Student: The target is a SWIM-type domain-containing protein from Bursaphelenchus: MNVNQAIEVELTLPTLIEQYLQYCVRDVTIQMSMKAKIRRIYKWTKVLGNLVVRNAMKIVANKRIAIFHDQNRKRQSFFKVGNEESWLPVNKIHLNSRHCNCAYFKDIVMKSSKGYLCQHLTALRIVHALNIAYYTTTKDLSTED

The starting minibinder is: NEDEDDPEFADMDPDDRRFYLEMYRKIVEAEEHPEKALKPPPGFKYVEAGDEPSSPLYKALNN

This is the structural model for those sequences.
């Protein structure tokens, strides 16, 4: 397989998956009931898998999402997202690259190409789609690396 | 017993229906009673979603 063909397949498939995720929630409004909004999220299982979406819903329901603003790296913000049952270990998500440092993202999404998003990235999209509250902080995160 | 026949989730298989109803209840409880939600370690602030065009999550997803 040549590099150009591999690149085209990856860009095409991720684009279709992304379009499907956005399509499922395109009719969500502020006035829509929370159950109706969650019904739209459930459709994501067709492309993300049942386990990823369930684990993401646990993260959201347990409020394990916070946004960190790294003021020492002025142009880079990232999210820290806890796991399904605990805030620790906290998973670091870079906003511009759709990257998570968890084992699922490294092994299943990046290395084996058998997934599109981990539960942590999916959880952020659920928070956005459901328009629900989350935690944030602004502190120097350069010492946490 | 109580929510297994919920019409909004009626087309889910039964195991999914129960799971997503449980998640629904937790999300609504946390939105209505934020003081009862599990809190992160110290130093975190609570952000109302939809407060603003400047929301960090909105900016991240639209950049």
């Amino acid at each position: 397989m040549n590099v150009n063909q591999a690149i085209e397949v990856e860009l095409t498939l991720p684009t279709l998956i992304e379009q499907y995720l956005q399509y499922c929630v395109r009719d969500v409004t502020i006035q829509m009931s929370m159950k109706a909004k969650i019904r739209r999220i459930y459709k994501w299982t067709k492309v993300l898998g049942n386990l990823v979406v369930r684990n993401a819903m646990k993260i959201v329901a347990n409020k394990r999402i916070a946004i960190f603003h790294d003021q020492n790296r002025k142009r880079q913000s990232f999210f820290k997202v806890g796991n399904e049952e605990s805030w620790l270990p906290v998973n670091k998500i870079h906003l511009n690259s759709r990257h998570c440092n968890c084992a699922y993202f490294k092994d299943i999404v990046m290395k084996s190409s058998k997934g599109y998003l981990c539960q942590h990235l999916t959880a952020l999209r659920i928070v956005h789609a459901l328009n629900i509250a989350y935690y944030t902080t602004t502190k120097d995160l350069s010492t946490e690396d | 017993n109580e929510d297994e026949d919920d019409p909004e989730f009626a087309d889910m298989d039964p195991d999914d229906r129960r799971f997503y109803l449980e998640m629904y209840r937790k999300i609504v409880e946390a939105e209505e009673h934020p003081e009862k939600a599990l809190k992160p370690p110290p130093g975190f602030k609570y952000v109302e979603a939809g407060d603003e065009p400047s929301s960090p999550l909105y900016k991240a997803l639209n950049n």

Tutor: Every structure here, and every gain, loss or tie, is computed rather than measured.

Student: The first candidate mutates the binder with Ile27→Leu + Lys39→Arg + Tyr46→Phe + Leu57→Phe. Leu57 sits against target Phe79, Val127, His128 and Tyr134. Would it improve on the starting template?

Tutor: No, the prediction is a lateral change. Phe57 fills much the same site, trading target Val127 for Leu124, and Leu27 keeps isoleucine's partners. Similar hydrophobic side chains seem interchangeable here.

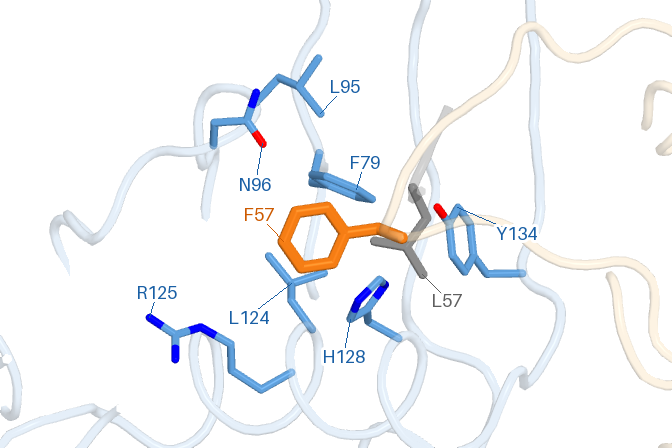
Leu57→Phe near target Phe79, His128 and Tyr134, with the old side chain gray, the new orange and target residues blue. Here and below, any dashes link polar atoms that lie close in one sampled model; some don't hold up in repeat predictions, and the text doesn't count them.

Student: Next is Tyr20→Leu + Met23→Tyr + Phe44→Ile. Tyr20, in the first helix, spans target Ile38, Tyr42, Val53, Arg54 and Met57; Phe44 covers Ala66, Phe68, Tyr135 and Thr137. Would this compromise the hold?

Tutor: Yes, the hold is predicted to weaken. The binder shifts, Leu20 misses target Val53 and Arg54, and Ile44 finds no stable partner. Both patches probably need a ring's breadth.

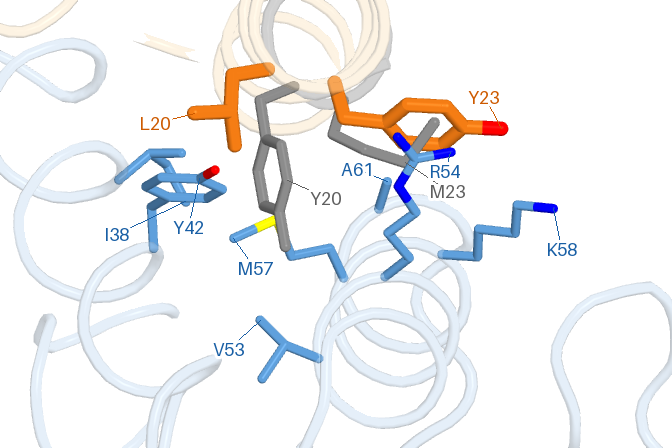
Tyr20→Leu + Met23→Tyr beside target Ile38, Tyr42, Met57 and Lys58.

Student: Any benefit from Ile27→Leu + Pro40→Met + Lys45→Tyr + Gly50→Gln? Ile27 meets target Met34, Val60, Ala61 and Ile132, while Lys45 pairs with Thr136.

Tutor: No predicted benefit, no harm. Leu27 again keeps those contacts, and Tyr45 preserves the pairing, which runs through backbone atoms. Gln50 reaches target Asn131, but binder Glu31 loses its contacts, perhaps offsetting that.

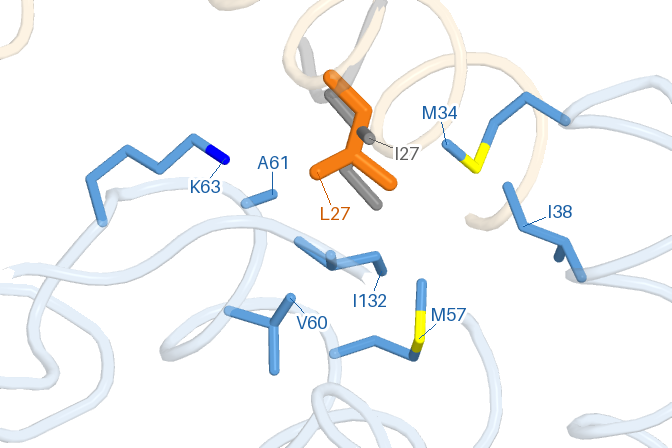
Ile27→Leu among target Met34, Val60, Ala61 and Ile132.

Student: Would Asp6→Gln + Glu8→Asp + Phe9→Tyr + Pro41→Ala improve the template? Asp6 forms a salt bridge with target Lys35, and Phe9 lies on Lys35, Ile38 and Arg39.

Tutor: It is predicted to do about as well. The bridge disappears, but Asp8 and Tyr9 both hydrogen-bond to target Arg39. This loop may have several equivalent ways to settle.

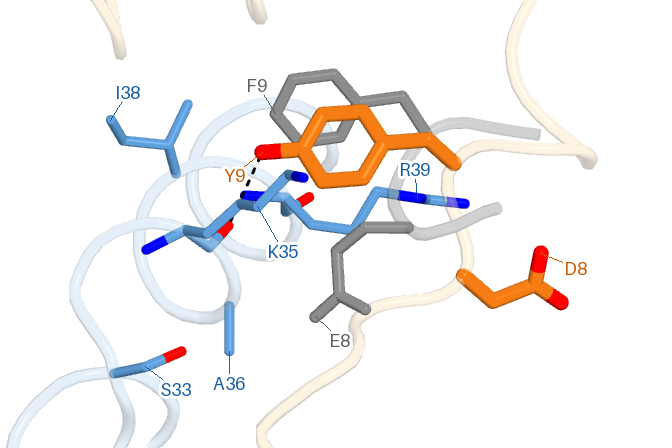
Phe9→Tyr + Glu8→Asp near target Lys35, Ile38 and Arg39.

Student: Would Glu8→Asp + Tyr46→Gln + Glu48→Gln + Asn62→Phe loosen the grip? In the binder's strand, Tyr46 contacts target Ala133 and Tyr135, and Glu48 grazes Ala133. Asn62 has no regular partner.

Tutor: Unlikely; the modelled grip tightens, and this becomes the template. Gln46 keeps tyrosine's partners, Gln48 hydrogen-bonds to the backbone of target Asn131, and Phe62 lies against Val25, Arg26 and His128. Longer strand pairing and added hydrophobic cover could both help, though their shares are unknown.

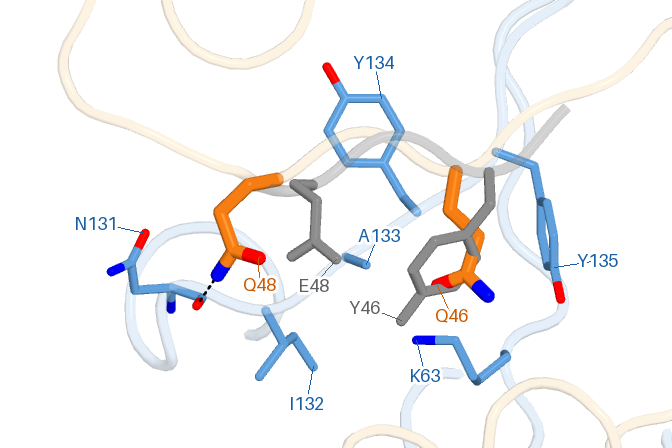
Tyr46→Gln + Glu48→Gln along target Asn131, Ile132, Ala133 and Tyr135.

Student: Any gain from Phe9→Trp + Lys26→Gly + Leu57→Trp? Lys26 touches target Ala61, and Leu57 nestles among Phe79, Leu124, Val127, His128 and Tyr134.

Tutor: None; it is a predicted liability. Trp9 keeps its partners, but the binder moves and Trp57 only brushes target Leu95. A pocket that accepts phenylalanine may be too small for tryptophan, and glycine may destabilize the first helix.

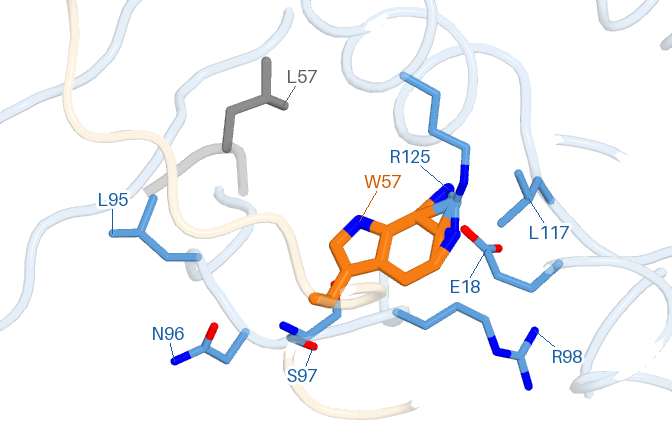
Leu57→Trp near target Leu95, Arg98 and Arg125, with the old binder overlaid on the new pose.

Student: Should Lys26→His + Glu31→Leu + Leu38→Ile replace the template? Glu31 bridges to target Lys63 and hydrogen-bonds to Ala133's backbone; Leu38 rests on Arg64 and Trp87.

Tutor: No, the predictions show a setback. All the new side chains merely skim the target. Leucine cannot make glutamate's polar bonds, which may contribute.

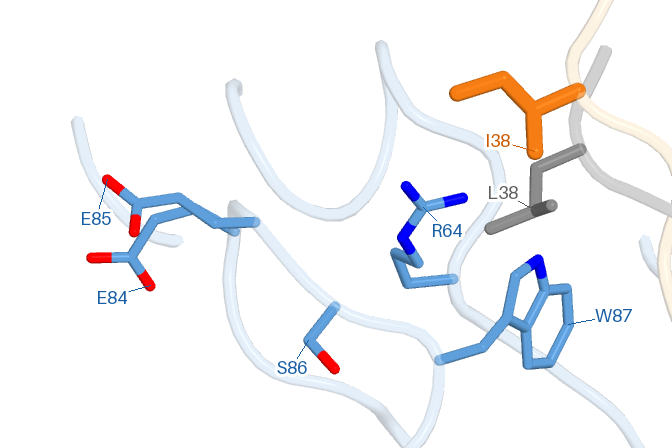
Leu38→Ile beside target Arg64 and Trp87.

Student: Would Tyr24→Leu + Ala37→Ser + Lys59→Asp compromise binding? Tyr24 covers target Met34, Lys35 and Ile38; the others hardly engage.

Tutor: Yes, binding is expected to suffer. Leu24 retains the same partners, so the mutated residues' contacts don't explain it. Nearby, binder Phe9 loses target Ile38, possibly because the smaller leucine supports that loop less well.

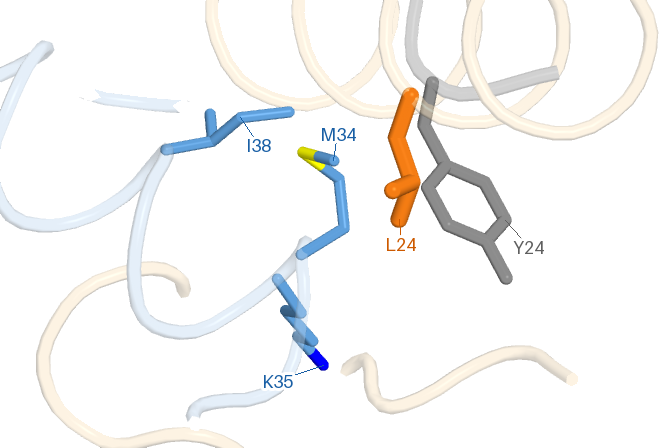
Tyr24→Leu against target Met34, Lys35 and Ile38.

Student: Any benefit from Phe9→Met + Pro56→Gln + Leu57→Arg + Tyr58→Trp? In the second helix, Pro56 touches target Ile67, Leu57 fills its pocket and Tyr58 leans on His128.

Tutor: No, it is computed to hurt. The binder repositions, Arg57 leaves the pocket, and Trp58 takes over target Leu124, Val127 and Tyr134. Burying a charge there is probably too costly. Met9 also keeps only target Lys35.

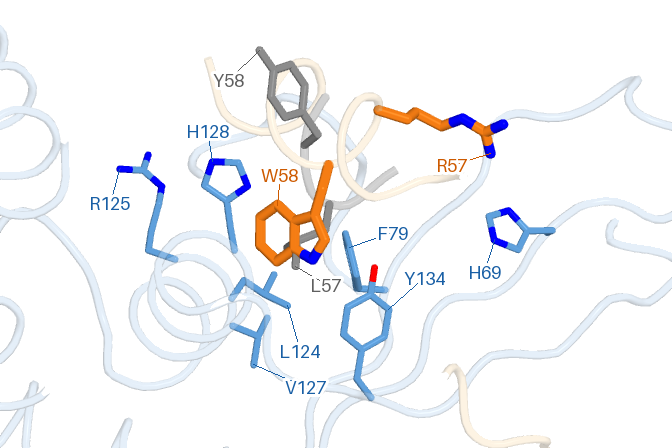
Tyr58→Trp + Leu57→Arg near target Phe79, Leu124, His128 and Tyr134.

Student: Would Asp6→Glu + Phe19→Pro + Phe62→His be an upgrade? Phe19 lies across target Arg54, Met57 and Lys58, and Phe62 across Val25, Arg26 and His128.

Tutor: No, a predicted step back. Pro19 retains only target Arg54, and His62 only His128. Both cover less nonpolar surface, and proline probably strains the helix too.

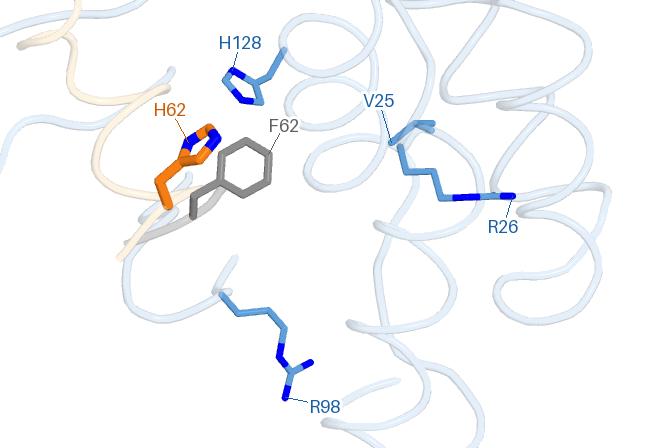
Phe62→His beside target Val25, Arg26 and His128.

Student: Would Gln46→His + Asp51→Asn + Tyr58→Phe + Phe62→Tyr weaken the hold? Gln46 meets target Ala133 and Tyr135, while Tyr58 and Phe62 share His128.

Tutor: Yes, in the prediction. Phe58 stays on target His128, but His46 loses Ala133, and Tyr62 exchanges Val25 and Arg26 for Gln22. As with histidine, a more polar ring at 62 may suit that patch poorly.

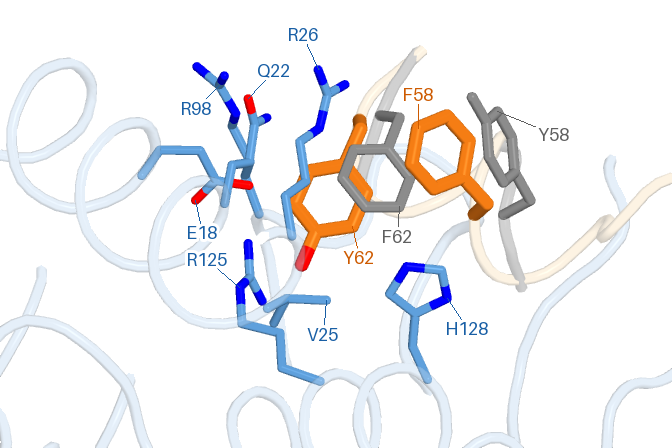
Phe62→Tyr + Tyr58→Phe near target Gln22, Val25 and His128.

Student: Anything to gain from Met12→Leu + Tyr20→Ile + Glu31→Val + Asn63→Gln? Met12 and Tyr20 both touch target Tyr42, and Glu31 bonds to Lys63 and Ala133.

Tutor: No, the computed result is worse. Of tyrosine's broad patch, Ile20 holds only target Tyr42, and Val31 keeps just Ile132. Again, a shorter side chain at 20 seems unable to span the site.

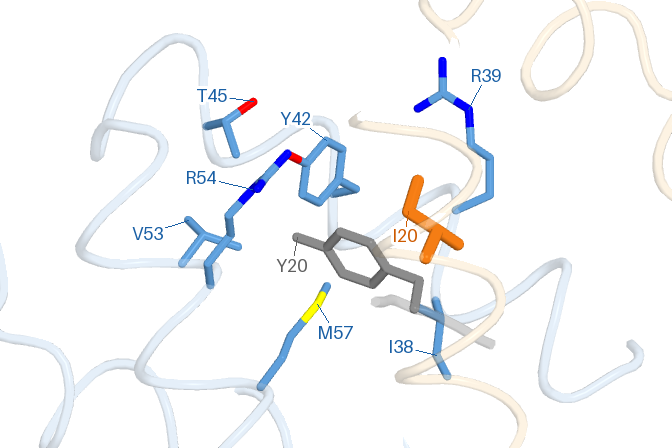
Tyr20→Ile facing target Ile38, Tyr42, Val53 and Met57.

Student: Would swapping in Tyr20→His + Lys26→Leu + Ile27→Tyr + Ala49→Ile help? Tyr20 and Ile27 sit on the target's helices, and Ala49 pairs with Ile132's backbone.

Tutor: No, it is a large predicted setback. The binder is displaced, His20 touches only target Arg39, and Ile49 loses the pairing. Tyr27 reaches Ile38 and Met57 but leaves Val60. Extra bulk at 27 and 49 may compound the lost anchor at 20.

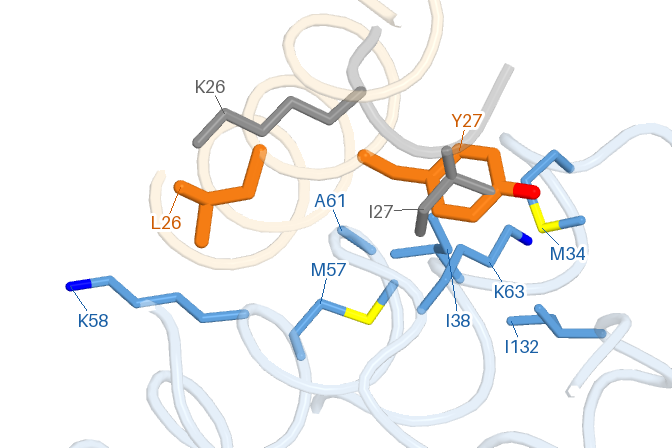
Ile27→Tyr + Lys26→Leu near target Met34, Met57, Lys58 and Ala61.

Student: Would Ala30→Asn + Leu38→Pro + Lys45→Glu + Gln48→Arg compromise the hold? Ala30 touches target Lys63, Leu38 touches Arg64 and Trp87, and Gln48 bonds to Asn131.

Tutor: Unlikely; the modelled hold stays about the same. Asn30 adds a hydrogen bond to target Ala61, Pro38 moves to Asn62 and Lys63, and Arg48 keeps the Asn131 bond. Binder Glu31 loses its salt bridge, so that bridge looks dispensable.

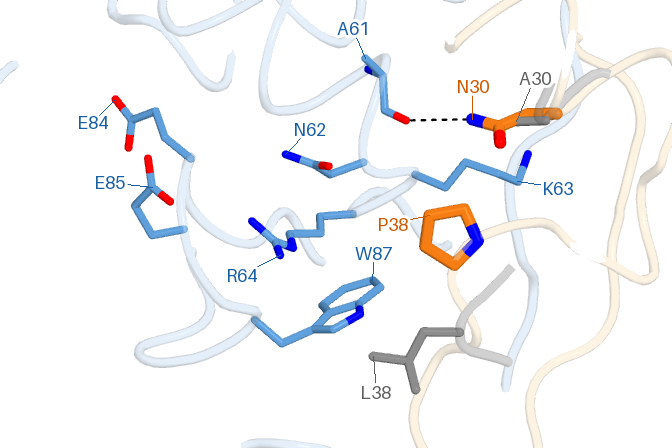
Leu38→Pro + Ala30→Asn near target Ala61, Asn62 and Lys63.

Student: Any benefit from Asp3→Tyr + Leu38→Pro + Lys45→Glu? Asp3 is free of the target, while Lys45 lies on Thr136 and Thr138.

Tutor: Neither benefit nor harm is predicted. Tyr3 stays free, Pro38 again finds target Asn62 and Lys63, and Glu45 keeps the backbone bond to Thr136. Lysine's side-chain packing apparently adds little.

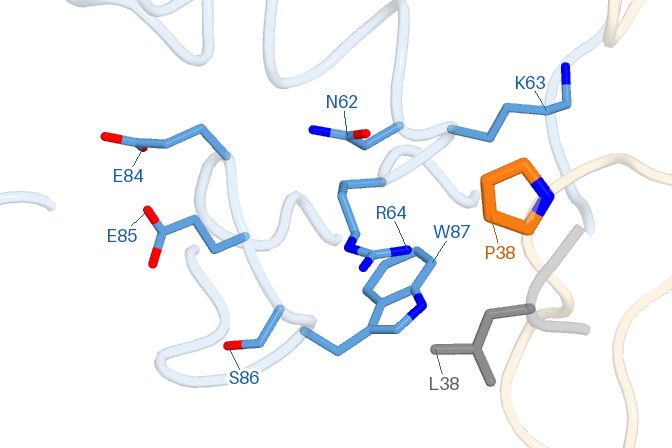
Leu38→Pro near target Asn62, Lys63 and Trp87.

Student: Would Ala37→Val + Asp51→Asn + Ser55→Asp beat the template? In the binder's loops, Ala37 grazes target Tyr135, Asp51 grazes His128, and Ser55 has no lasting contact.

Tutor: Yes, a predicted improvement, so it becomes the template. Val37 rests on target Lys63, and Asp55 hydrogen-bonds to Tyr134, plausibly securing the interface's edges. Asn51 makes only glancing contacts and also appeared in a poorer candidate, but no mutation is isolated.

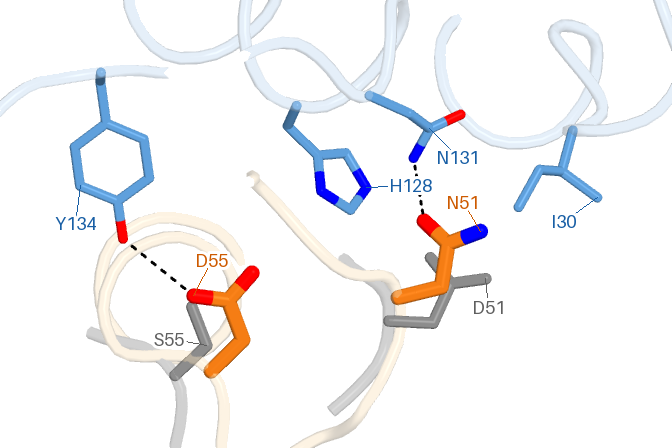
Asp51→Asn + Ser55→Asp near target His128, Asn131 and Tyr134.

Student: Would Asp13→Glu + Leu38→Pro + Lys45→Glu harm this template? Asp13 brushes target Tyr42, Leu38 touches Trp87, and Lys45 pairs with Thr136.

Tutor: Unlikely; expected binding is essentially unchanged. Glu13 stays peripheral, and Pro38 only skims target Tyr135. The pairing survives the charge reversal at 45, as suits a backbone interaction.

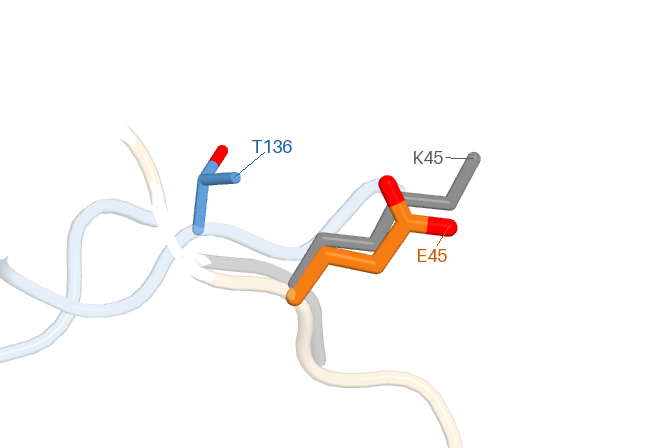
Lys45→Glu beside target Thr136.

Student: Any benefit from Asp6→Leu + Phe44→Ile + Gln46→Ser + Tyr58→Glu? Asp6 bridges to target Lys35, Phe44 and Gln46 flank Tyr135, and Tyr58 meets His128.

Tutor: None; predicted binding is much worse. The binder shifts, Ile44 and Ser46 both lose target Tyr135, and Glu58 leaves His128 for Ile67 and Tyr134. Smaller side chains probably leave the target's strand poorly covered, though the damage may be spread across sites.

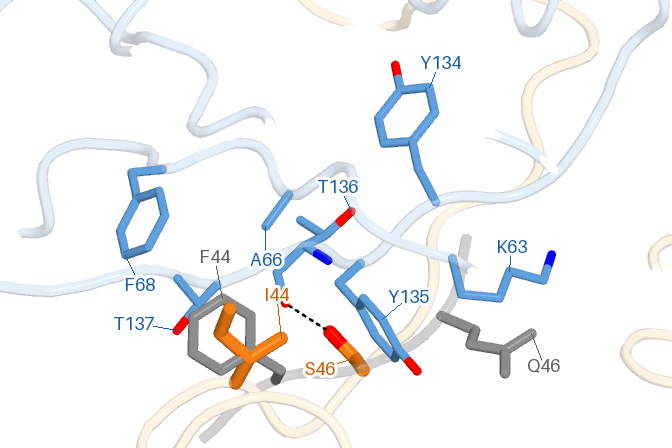
Phe44→Ile + Gln46→Ser near target Ala66, Phe68, Tyr135 and Thr137.

Student: Would Phe19→Leu + Tyr20→Val + Gln46→Phe + Phe62→His improve things? Phe19 and Tyr20 share target Arg54 and Met57, Gln46 meets Ala133 and Tyr135, and Phe62 covers Val25 and His128.

Tutor: No, the predicted setback is severe. Leu19 keeps only target Arg54, Val20 only Tyr42, and His62 barely engages. Phe46 adds Lys63 and Tyr134 and was tolerated earlier, so the lost helix packing is the likelier cause.

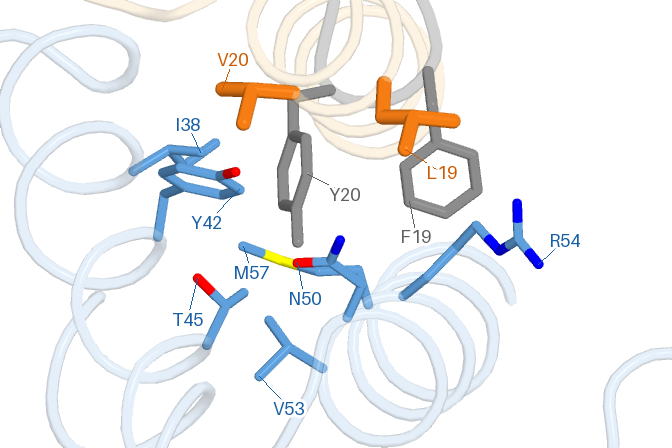
Tyr20→Val + Phe19→Leu facing target Tyr42, Val53, Arg54 and Met57.

Student: Which design comes out best?

Tutor: The one carrying Glu8→Asp + Ala37→Val + Tyr46→Gln + Glu48→Gln + Asp51→Asn + Ser55→Asp + Asn62→Phe, which has a confidently modelled interface and is predicted to bind better than the start: NEDEDDPDFADMDPDDRRFYLEMYRKIVEAEEHPEKVLKPPPGFKQVQAGNEPSDPLYKALFN

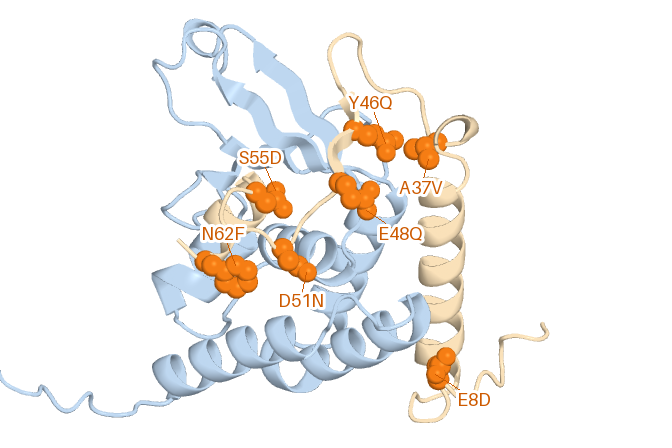
The final complex, target pale blue and binder pale orange, with side chains that differ from the start as orange spheres.

Student: What does this target want from a binder?

Tutor: Mutations came in groups, so single positions remain inferences. On the first helix, the predictions favor aromatic Phe19, Tyr20 and Tyr24 over the target's Ile38, Tyr42 and Met57 surface, with isoleucine or leucine at 27. Binder acids at 6, 11, 15 and 16 complement target Lys35, Arg39 and Arg54.

Along the target's strand, they favor Phe44, glutamine at 46, a hydrogen-bond donor at 48 and a small Ala49, with backbone pairing intact. Around the second helix, they favor leucine or phenylalanine at 57, Tyr58 and Phe62 against target His128, and Asp55 reaching Tyr134. Val37 covers target Lys63, while binder positions 38 and 45 allow some variety.

They disfavor shrinking the rings at 19, 20 or 44, tryptophan or arginine at 57, more polar rings at 62, and hydrophobic replacements for Glu31.